# Mutating a minibinder against a nitroreductase family protein

The target is a nitroreductase family protein.

Target sequence: MKEEKMKQRAKEFFSEMKTRRSIRKFSNQPVSREIIDLCLKAAGRSPSGANQQPWHFVVISNDKMKKKIRKNAEREEKKFYMSRAPEEMLNALESLNTNWKKPFLENAPYLIVIFAKNAHYNENGEKIKHYYVNRSVGIATGILITALHYAGLSVLPYTPSSMMFLKDLLDQPETEWPFLLLVVGHQHEDAEIPPIGKKSLEEITSYIE

Starting binder sequence: SEKEIARAYFEKKVKENGPDDANIHKYRDLFELYLKKKGVSEEEIDKSIKEFKSIAFKKYGVPFSMEF

A model of the two together, with the target as the first chain:
């Protein structure tokens, strides 16, 4: 590929990414499973330590399961805000203007729970630990979010104060732990979008030439 | 004390597996399960989890609840 074409493709990708922002109010407009599958296939191309690919994606479109997830997440968040968060943490979170209510967990057409696979069992029943699991899953998560945005979807990455309940609700093995929850769908027309502040290239980059 | 138990559990897990924030979330969940199996009251579990979170937040910047 010639340099001018390379520059043009990099510019186009940056222009696409400039519009990416998390939103917190989702419409219930349907999203075809094919779009989700294609984005997951792209994420599955991610590099990983020793090519172990230590990720598992649980895709949830079932309304009853989304309601269960919301109920459990809100229970944990309420405990967090009422009794389990230290004062210094509550002060740090105050500026984010969040609370324990998470209606987006029901309103969006898809939830994607990303699990980190910390180990697997080989054919002899031996437990084989994986390498650099969280780094590898983080890379795949970043590619997934990018693919979903590029497909025209809005995504809210969310960490409930405890994700243990996801392991039980989704019947995942002891070797897999919840890493992050993605809320996926279309932006609600009433969604408030605060100004996006991102650092300049100079603020995030140093050169040694 | 709750502080001592939370700190000992936290430091053991960080020593074994590293201080990555996804791992710290896991350690907190396992700590809660450990306390429940020991028959610790819900009130004392809340206090112990609060101390665990204080250590994790102060030392590693993990706020445990976040919309990114």
């Amino acid at each position: 590929m010639k340099e001018e074409k390379m520059k043009q493709r990099a510019k186009e990708f940056f222009s696409e990414m400039k519009t990416r922002r998390s939103i917190r109010k989702f419409s219930n407009q349907p999203v075809s499973r094919e779009i989700i599958d294609l984005c997951l296939k792209a994420a599955g191309r991610s590099p990983s330590g020793a090519n172990q690919q230590p990720w598992h994606f649980v895709v949830i479109s079932n309304d009853k399961m989304k309601k269960k997830i919301r109920k459990n997440a809100e229970r944990e968040e309420k405990k967090f805000y009422m009794s389990r968060a230290p004062e210094e943490m509550l002060n740090a979170l105050e500026s984010l203007n969040t609370n324990w209510k998470k209606p987006f967990l029901e309103n969006a057409p898809y939830l994607i729970v990303i699990f980190a696979k910390n180990a697997h069992y080989n054919e002899n029943g031996e437990k084989i630990k994986h390498y650099y699991v969280n780094r590898s899953v983080g890379i795949a998560t970043g590619i997934l979010i990018t693919a979903l945005h590029y497909a025209g979807l809005s995504v809210l990455p969310y960490t409930p104060s405890s994700m243990m309940f996801l392991k039980d609700l989704l019947d995942q093995p002891e070797t897999e732990w919840p890493f992050l929850l993605l809320v996926v769908g279309h932006q609600h027309e009433d969604a408030e979008i605060p100004p996006i502040g991102k650092k300049s290239l100079e603020e995030i980059t140093s050169y040694i030439e | 004390s709750e502080k001592e138990i939370a700190r000992a559990y936290f430091e053991k897990k960080v020593k074994e597996n590293g201080p990555d924030d996804a791992n710290i979330h896991k350690y907190r969940d396992l700590f809660e399960l450990y306390l429940k199996k020991k028959g610790v009251s819900e009130e004392e579990i809340d206090k112990s989890i609060k101390e665990f979170k204080s250590i994790a937040f102060k030392k590693y910047g993990v706020p445990f609840s976040m919309e990114f």

All structures and binding changes described here are computational predictions, not experimental observations.

## Lys26→Met/Lys50→Trp

With the starting binder as the template, what happens when two helical lysines become hydrophobic?

Prediction: Lys26→Met/Lys50→Trp comes out behind. In the template, Lys26 rests against target Trp177, and Lys50 against target Arg84, Ala85 and Pro86. The mutant cannot be placed reliably on the target, and neither mutation can be blamed alone.

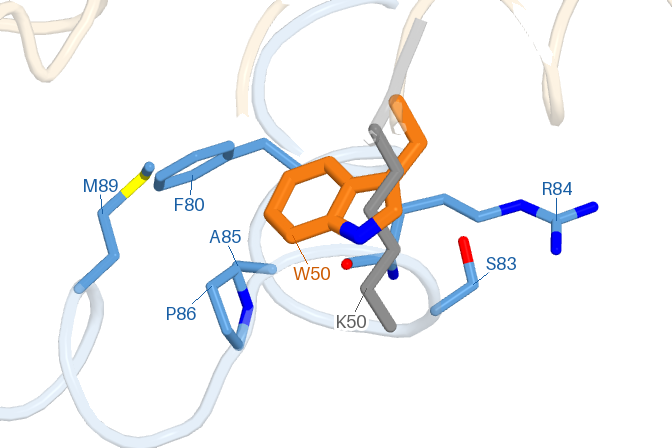
Binder Lys50→Trp, with the old side chain in gray, the new one in orange, and target residues including Arg84, Ala85 and Pro86 in blue. Here and below, any dashes link polar atoms that lie close in one sampled model; a bond that most other predictions lack is treated as absent in the text.

## Phe57→Ser

How does a small polar residue fare at binder position 57, in helix 3?

Prediction: Phe57→Ser is predicted to weaken binding greatly. The template's ring lies against target Glu88, Met89 and Ala92. The mutant's placement is uncertain, but serine is probably too small and polar to cover this helical patch.

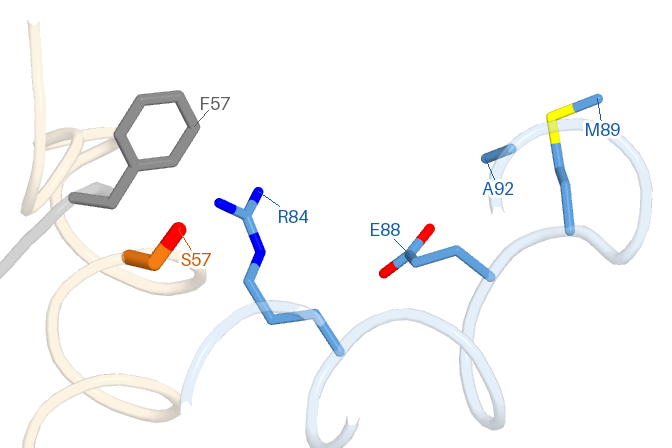
Binder Phe57→Ser beside target Glu88, Met89 and Ala92.

## Lys26→Gln/Ser65→Ile

What follows from glutamine in the binder's helix 2 and isoleucine in its tail?

Prediction: Lys26→Gln/Ser65→Ile is expected to weaken binding. Binder Lys26 contacts target Trp177, while binder Ser65 hydrogen-bonds to target Glu77 and touches Phe80 and Ser161. Isoleucine's side chain cannot make that bond, a possible cost, though the double mutant has no dependable bound structure.

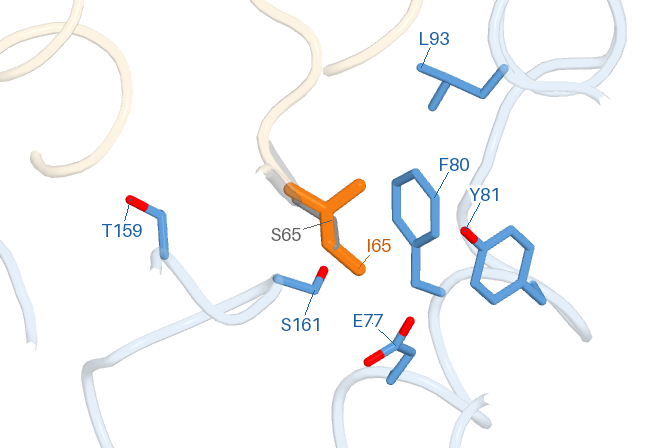
Binder Ser65→Ile near target Glu77, Phe80 and Ser161.

## Phe57→Arg

Does a long, positive side chain suit binder position 57?

Prediction: Phe57→Arg falls far behind the template. Arginine could in principle pair with target Glu88, but no reliable binding arrangement emerges. Together with the serine result, this suggests that hydrophobic contact with target Met89 and Ala92 matters here.

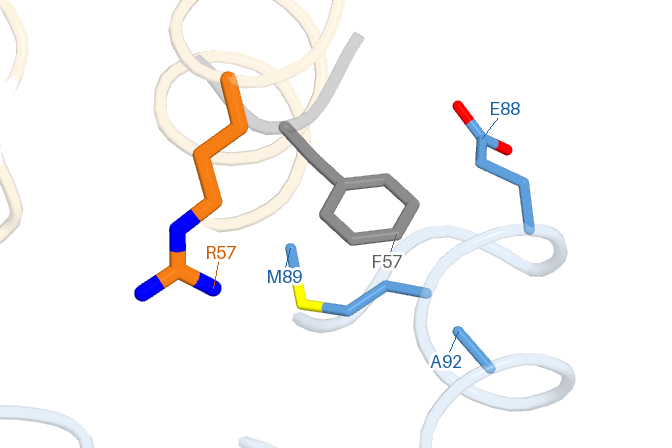
Binder Phe57→Arg, overlaid on the template's pose, with target Glu88, Met89 and Ala92.

## Glu67→Tyr

What does trading an acid for an aromatic ring do in the binder's tail?

Prediction: Weaker binding is predicted for Glu67→Tyr. The glutamate forms salt bridges with target Arg24 and Lys102 and lies against Phe104 and Tyr158. The mutant's contacts are uncertain, but neutral tyrosine cannot keep those bridges, a likely reason for the decline.

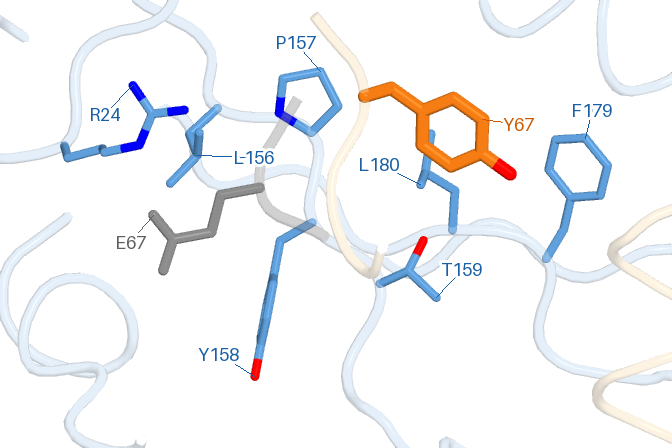
Binder Glu67→Tyr, overlaid on the template's pose, with target Arg24, Pro157 and Tyr158.

## Met66→Leu

Does it matter if the methionine in the binder's tail becomes a branched residue?

Prediction: Met66→Leu leaves predicted binding about the same, so the template stays. Leucine loses the contact with target Leu96 but keeps the backbone-to-backbone hydrogen bond with target Thr159, which may be the more important interaction.

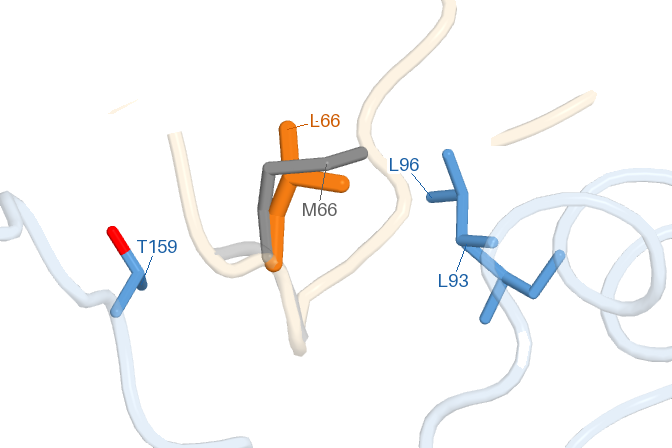
Binder Met66→Leu with target Leu93, Leu96 and Thr159.

## Lys53→Met

What happens when binder Lys53, in helix 3, gives way to an uncharged chain of similar length?

Prediction: Lys53→Met is predicted to strengthen binding greatly, and this mutant becomes the template. Lysine contacts target Phe80; methionine reaches both Phe80 and Met89. A flexible nonpolar chain probably suits these hydrophobic residues because it covers them without burying a charge.

Elsewhere, binder Glu32 gains a salt bridge to target Lys79 and binder Phe64 a backbone hydrogen bond to target Ser161, while binder Asn23 loses its bond to target Asn134.

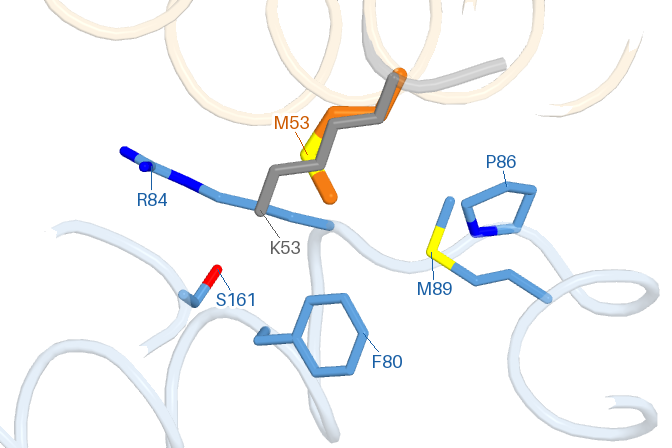
Binder Lys53→Met among target Phe80, Arg84, Pro86 and Met89.

## Asp46→Phe

How does a hydrophobic replacement fare earlier in the same binder helix?

Prediction: Asp46→Phe comes out far behind. The aspartate touches target Ser83 and forms a salt bridge with target Arg84. Phenylalanine adds bulk and removes that charge pairing, either of which could explain why the mutant finds no convincing fit.

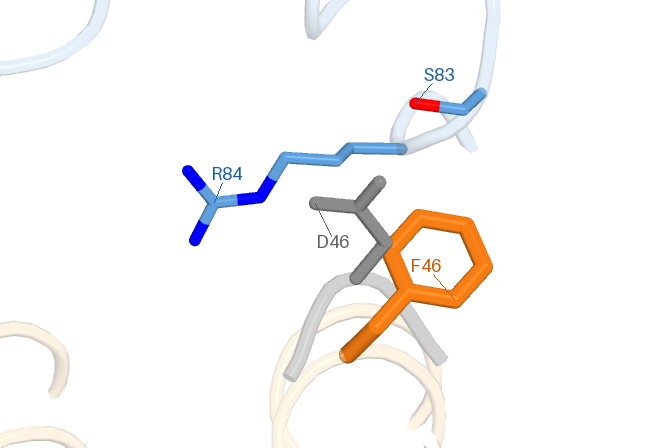
Binder Asp46→Phe next to target Ser83 and Arg84.

## Ala22→Glu

What is the effect of a longer, acidic side chain at binder position 22, in helix 2?

Prediction: Ala22→Glu is predicted to weaken binding. Alanine only grazes target Asn134, whereas glutamate hydrogen-bonds to it. Other contacts shift, however: target Phe80 loses binder Met53 and gains binder Phe64, and binder Glu32 loses its bridge to target Lys79. These rearrangements may outweigh the new bond.

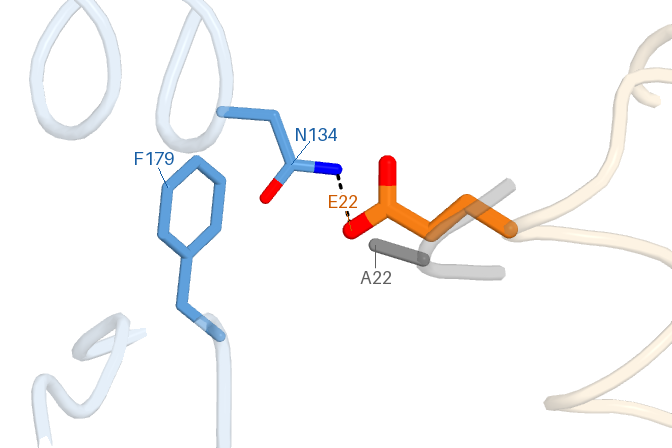
Binder Ala22→Glu with target Asn134 and Phe179.

## Lys26→Pro/Phe64→Leu

How does the binder respond to proline in helix 2 and leucine in its tail?

Prediction: Modelled binding drops sharply with Lys26→Pro/Phe64→Leu. Proline still contacts target Trp177, but may strain the helix. Binder Leu64 only brushes target Pro160 and Ser161, losing the backbone hydrogen bond to the latter. The two effects cannot be separated.

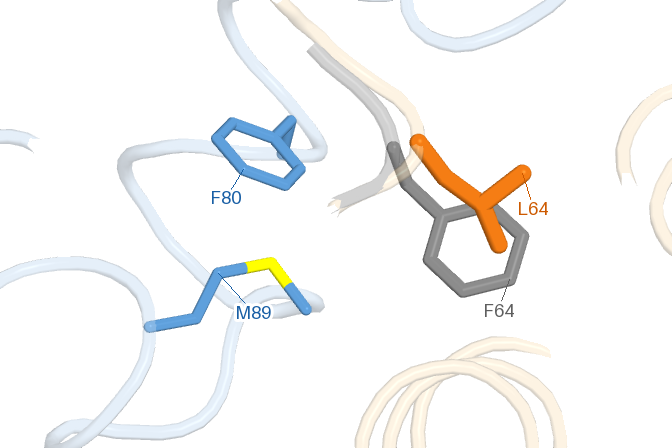
Binder Phe64→Leu near target Phe80 and Met89.

## Glu32→Met/Phe64→Ile

What if methionine replaces an acid in binder helix 2 while position 64 becomes isoleucine?

Prediction: Glu32→Met/Phe64→Ile trails the template by a wide margin. Binder Glu32 sits near the like-charged target Glu76 but bridges to Lys79 and Arg84; methionine makes only glancing contact with target Arg84 and Met164. Binder Ile64 touches target Phe80, Met89 and Ser161 but lacks the backbone bond to Ser161. The lost polar interactions plausibly cost more than the new packing returns.

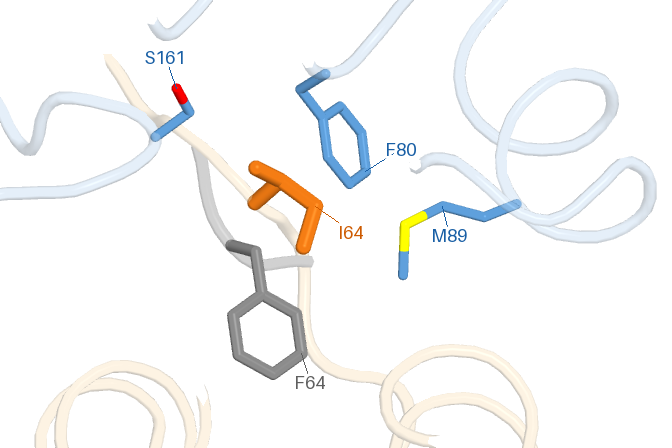
Binder Phe64→Ile with target Phe80, Met89 and Ser161.

## Lys26→Arg/Pro63→Leu

What comes of arginine in binder helix 2 together with leucine in place of the tail's proline?

Prediction: Lys26→Arg/Pro63→Leu comes out ahead, and both mutations join the template. Arginine keeps the positive charge and the contact with target Trp177. Proline hardly reaches target Phe80 and Met89, whereas leucine settles against target Leu93, and binder Phe64 now meets target Met89. Binder Asn23 also regains its bond to target Asn134. Wider hydrophobic coverage may help, though neither mutation is tested alone.

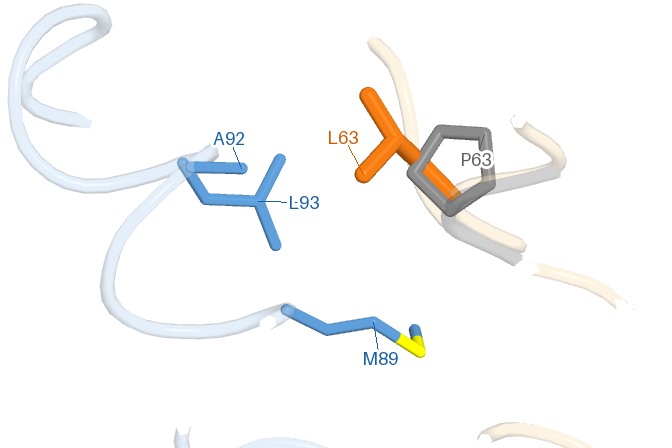
Binder Pro63→Leu beside target Met89, Ala92 and Leu93.

## Glu67→Ser

Can a small hydrogen-bonding residue serve at binder position 67?

Prediction: Glu67→Ser is predicted to weaken binding severely. Serine hydrogen-bonds to target Arg24 and touches Leu156 and Tyr158, but the salt bridges to target Arg24 and Lys102 disappear, as do contacts with Thr98 and Phe104. As with tyrosine, the missing negative charge is a likely cause.

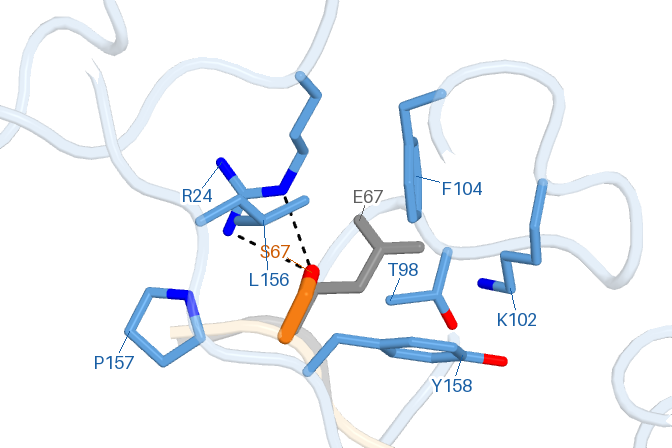
Binder Glu67→Ser among target Arg24, Lys102, Phe104 and Tyr158.

## Glu32→Gln/Lys50→Trp

Where does the binder stand with an amide at position 32 and tryptophan at 50?

Prediction: Glu32→Gln/Lys50→Trp lands far behind. Glutamine cannot keep the salt bridge to target Arg84, and tryptophan replaces a lysine lying along target Arg84, Ala85 and Pro86. No trustworthy complex emerges. Both mutants containing Trp50 fare poorly, but each carries a second mutation.

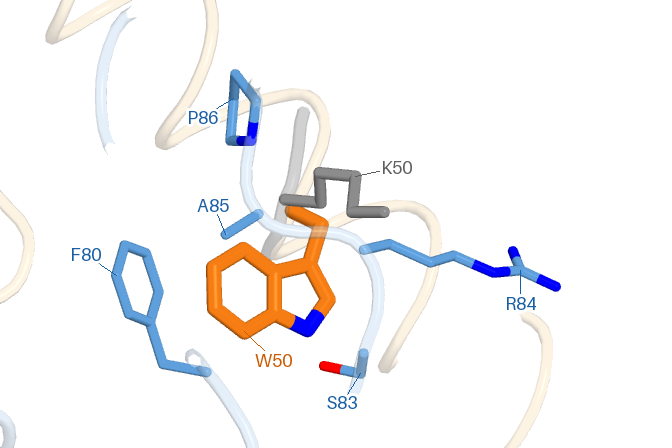
Binder Lys50→Trp near target Arg84, Ala85 and Pro86.

## Asn17→Glu

Does adding a negative charge to binder helix 1 make a difference?

Prediction: Asn17→Glu is predicted to strengthen binding and is carried into the template. Neither residue makes lasting contact with the target, so direct contacts do not explain the gain. Elsewhere, binder Asp29 gains a hydrogen bond to the backbone of target Met163. Binder Arg28 switches its bond from the backbone of target Ser161 to Ser162, and now lies near the like-charged target Arg84.

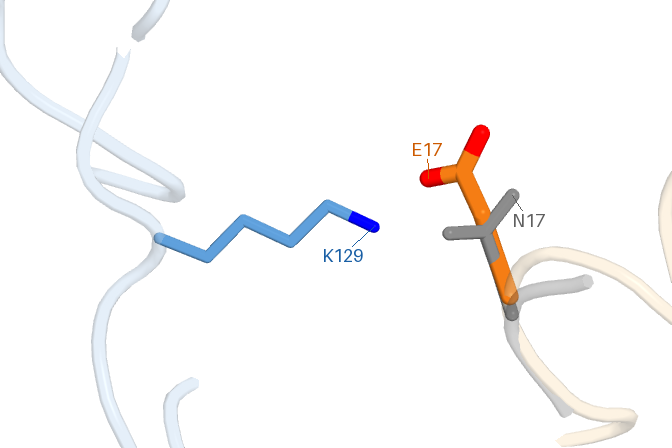
Binder Asn17→Glu with target Lys129.

## Arg28→Trp

What happens when a large aromatic residue replaces binder Arg28, in helix 2?

Prediction: Much weaker binding is computed for Arg28→Trp. Tryptophan removes the like-charge pairing with target Arg84, lies against target Ser161 and Ser162, and hydrogen-bonds to the Ser161 backbone instead of Ser162. Binder His25 gains backbone partners too, but binder Met53 loses target Met89. That loss may matter, although the contacts do not clearly explain so large a drop.

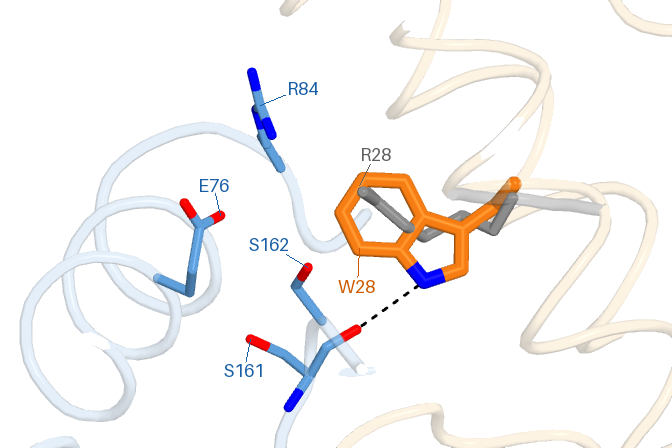
Binder Arg28→Trp with target Glu76, Arg84, Ser161 and Ser162.

## The final design

The best design overall carries Asn17→Glu/Lys26→Arg/Lys53→Met/Pro63→Leu. It comes out far ahead of the starting binder in the prediction, with a confidently modelled interface.

Final binder sequence: SEKEIARAYFEKKVKEEGPDDANIHRYRDLFELYLKKKGVSEEEIDKSIKEFMSIAFKKYGVLFSMEF

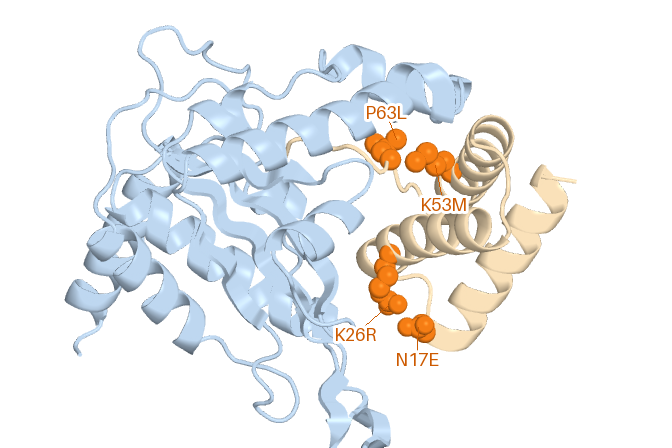
The final complex, with the target in pale blue, the binder in pale orange and the side chains that differ from the start as orange spheres.

## What this target wants from a binder

The predictions favor hydrophobic cover over target Phe80, Met89, Ala92 and Leu93. The clearest evidence supports a flexible nonpolar Met53 and an aromatic Phe57 on the binder, with Leu63 and Phe64 extending the patch.

They also favor acids facing the target's positive residues: binder Glu67 for target Arg24 and Lys102, and binder Asp46 for target Arg84, probably helped by binder Glu32. The binder's tail adds backbone hydrogen bonds to target Thr159, Pro157 and Ser22, and its position 66 accepts methionine or leucine. Binder Arg26, against target Trp177, is favored in combination with Leu63, and binder Glu17 is favored without a clear structural reason.

On the binder, the predictions argue against serine or arginine at 57, neutral replacements at 67, phenylalanine at 46, glutamate at 22 and tryptophan at 28. Proline at 26 and tryptophan at 50 are suspect, though seen only in double mutants. An added hydrogen bond or contact does not ensure stronger predicted binding, particularly when existing salt bridges or hydrophobic contacts are lost along the way.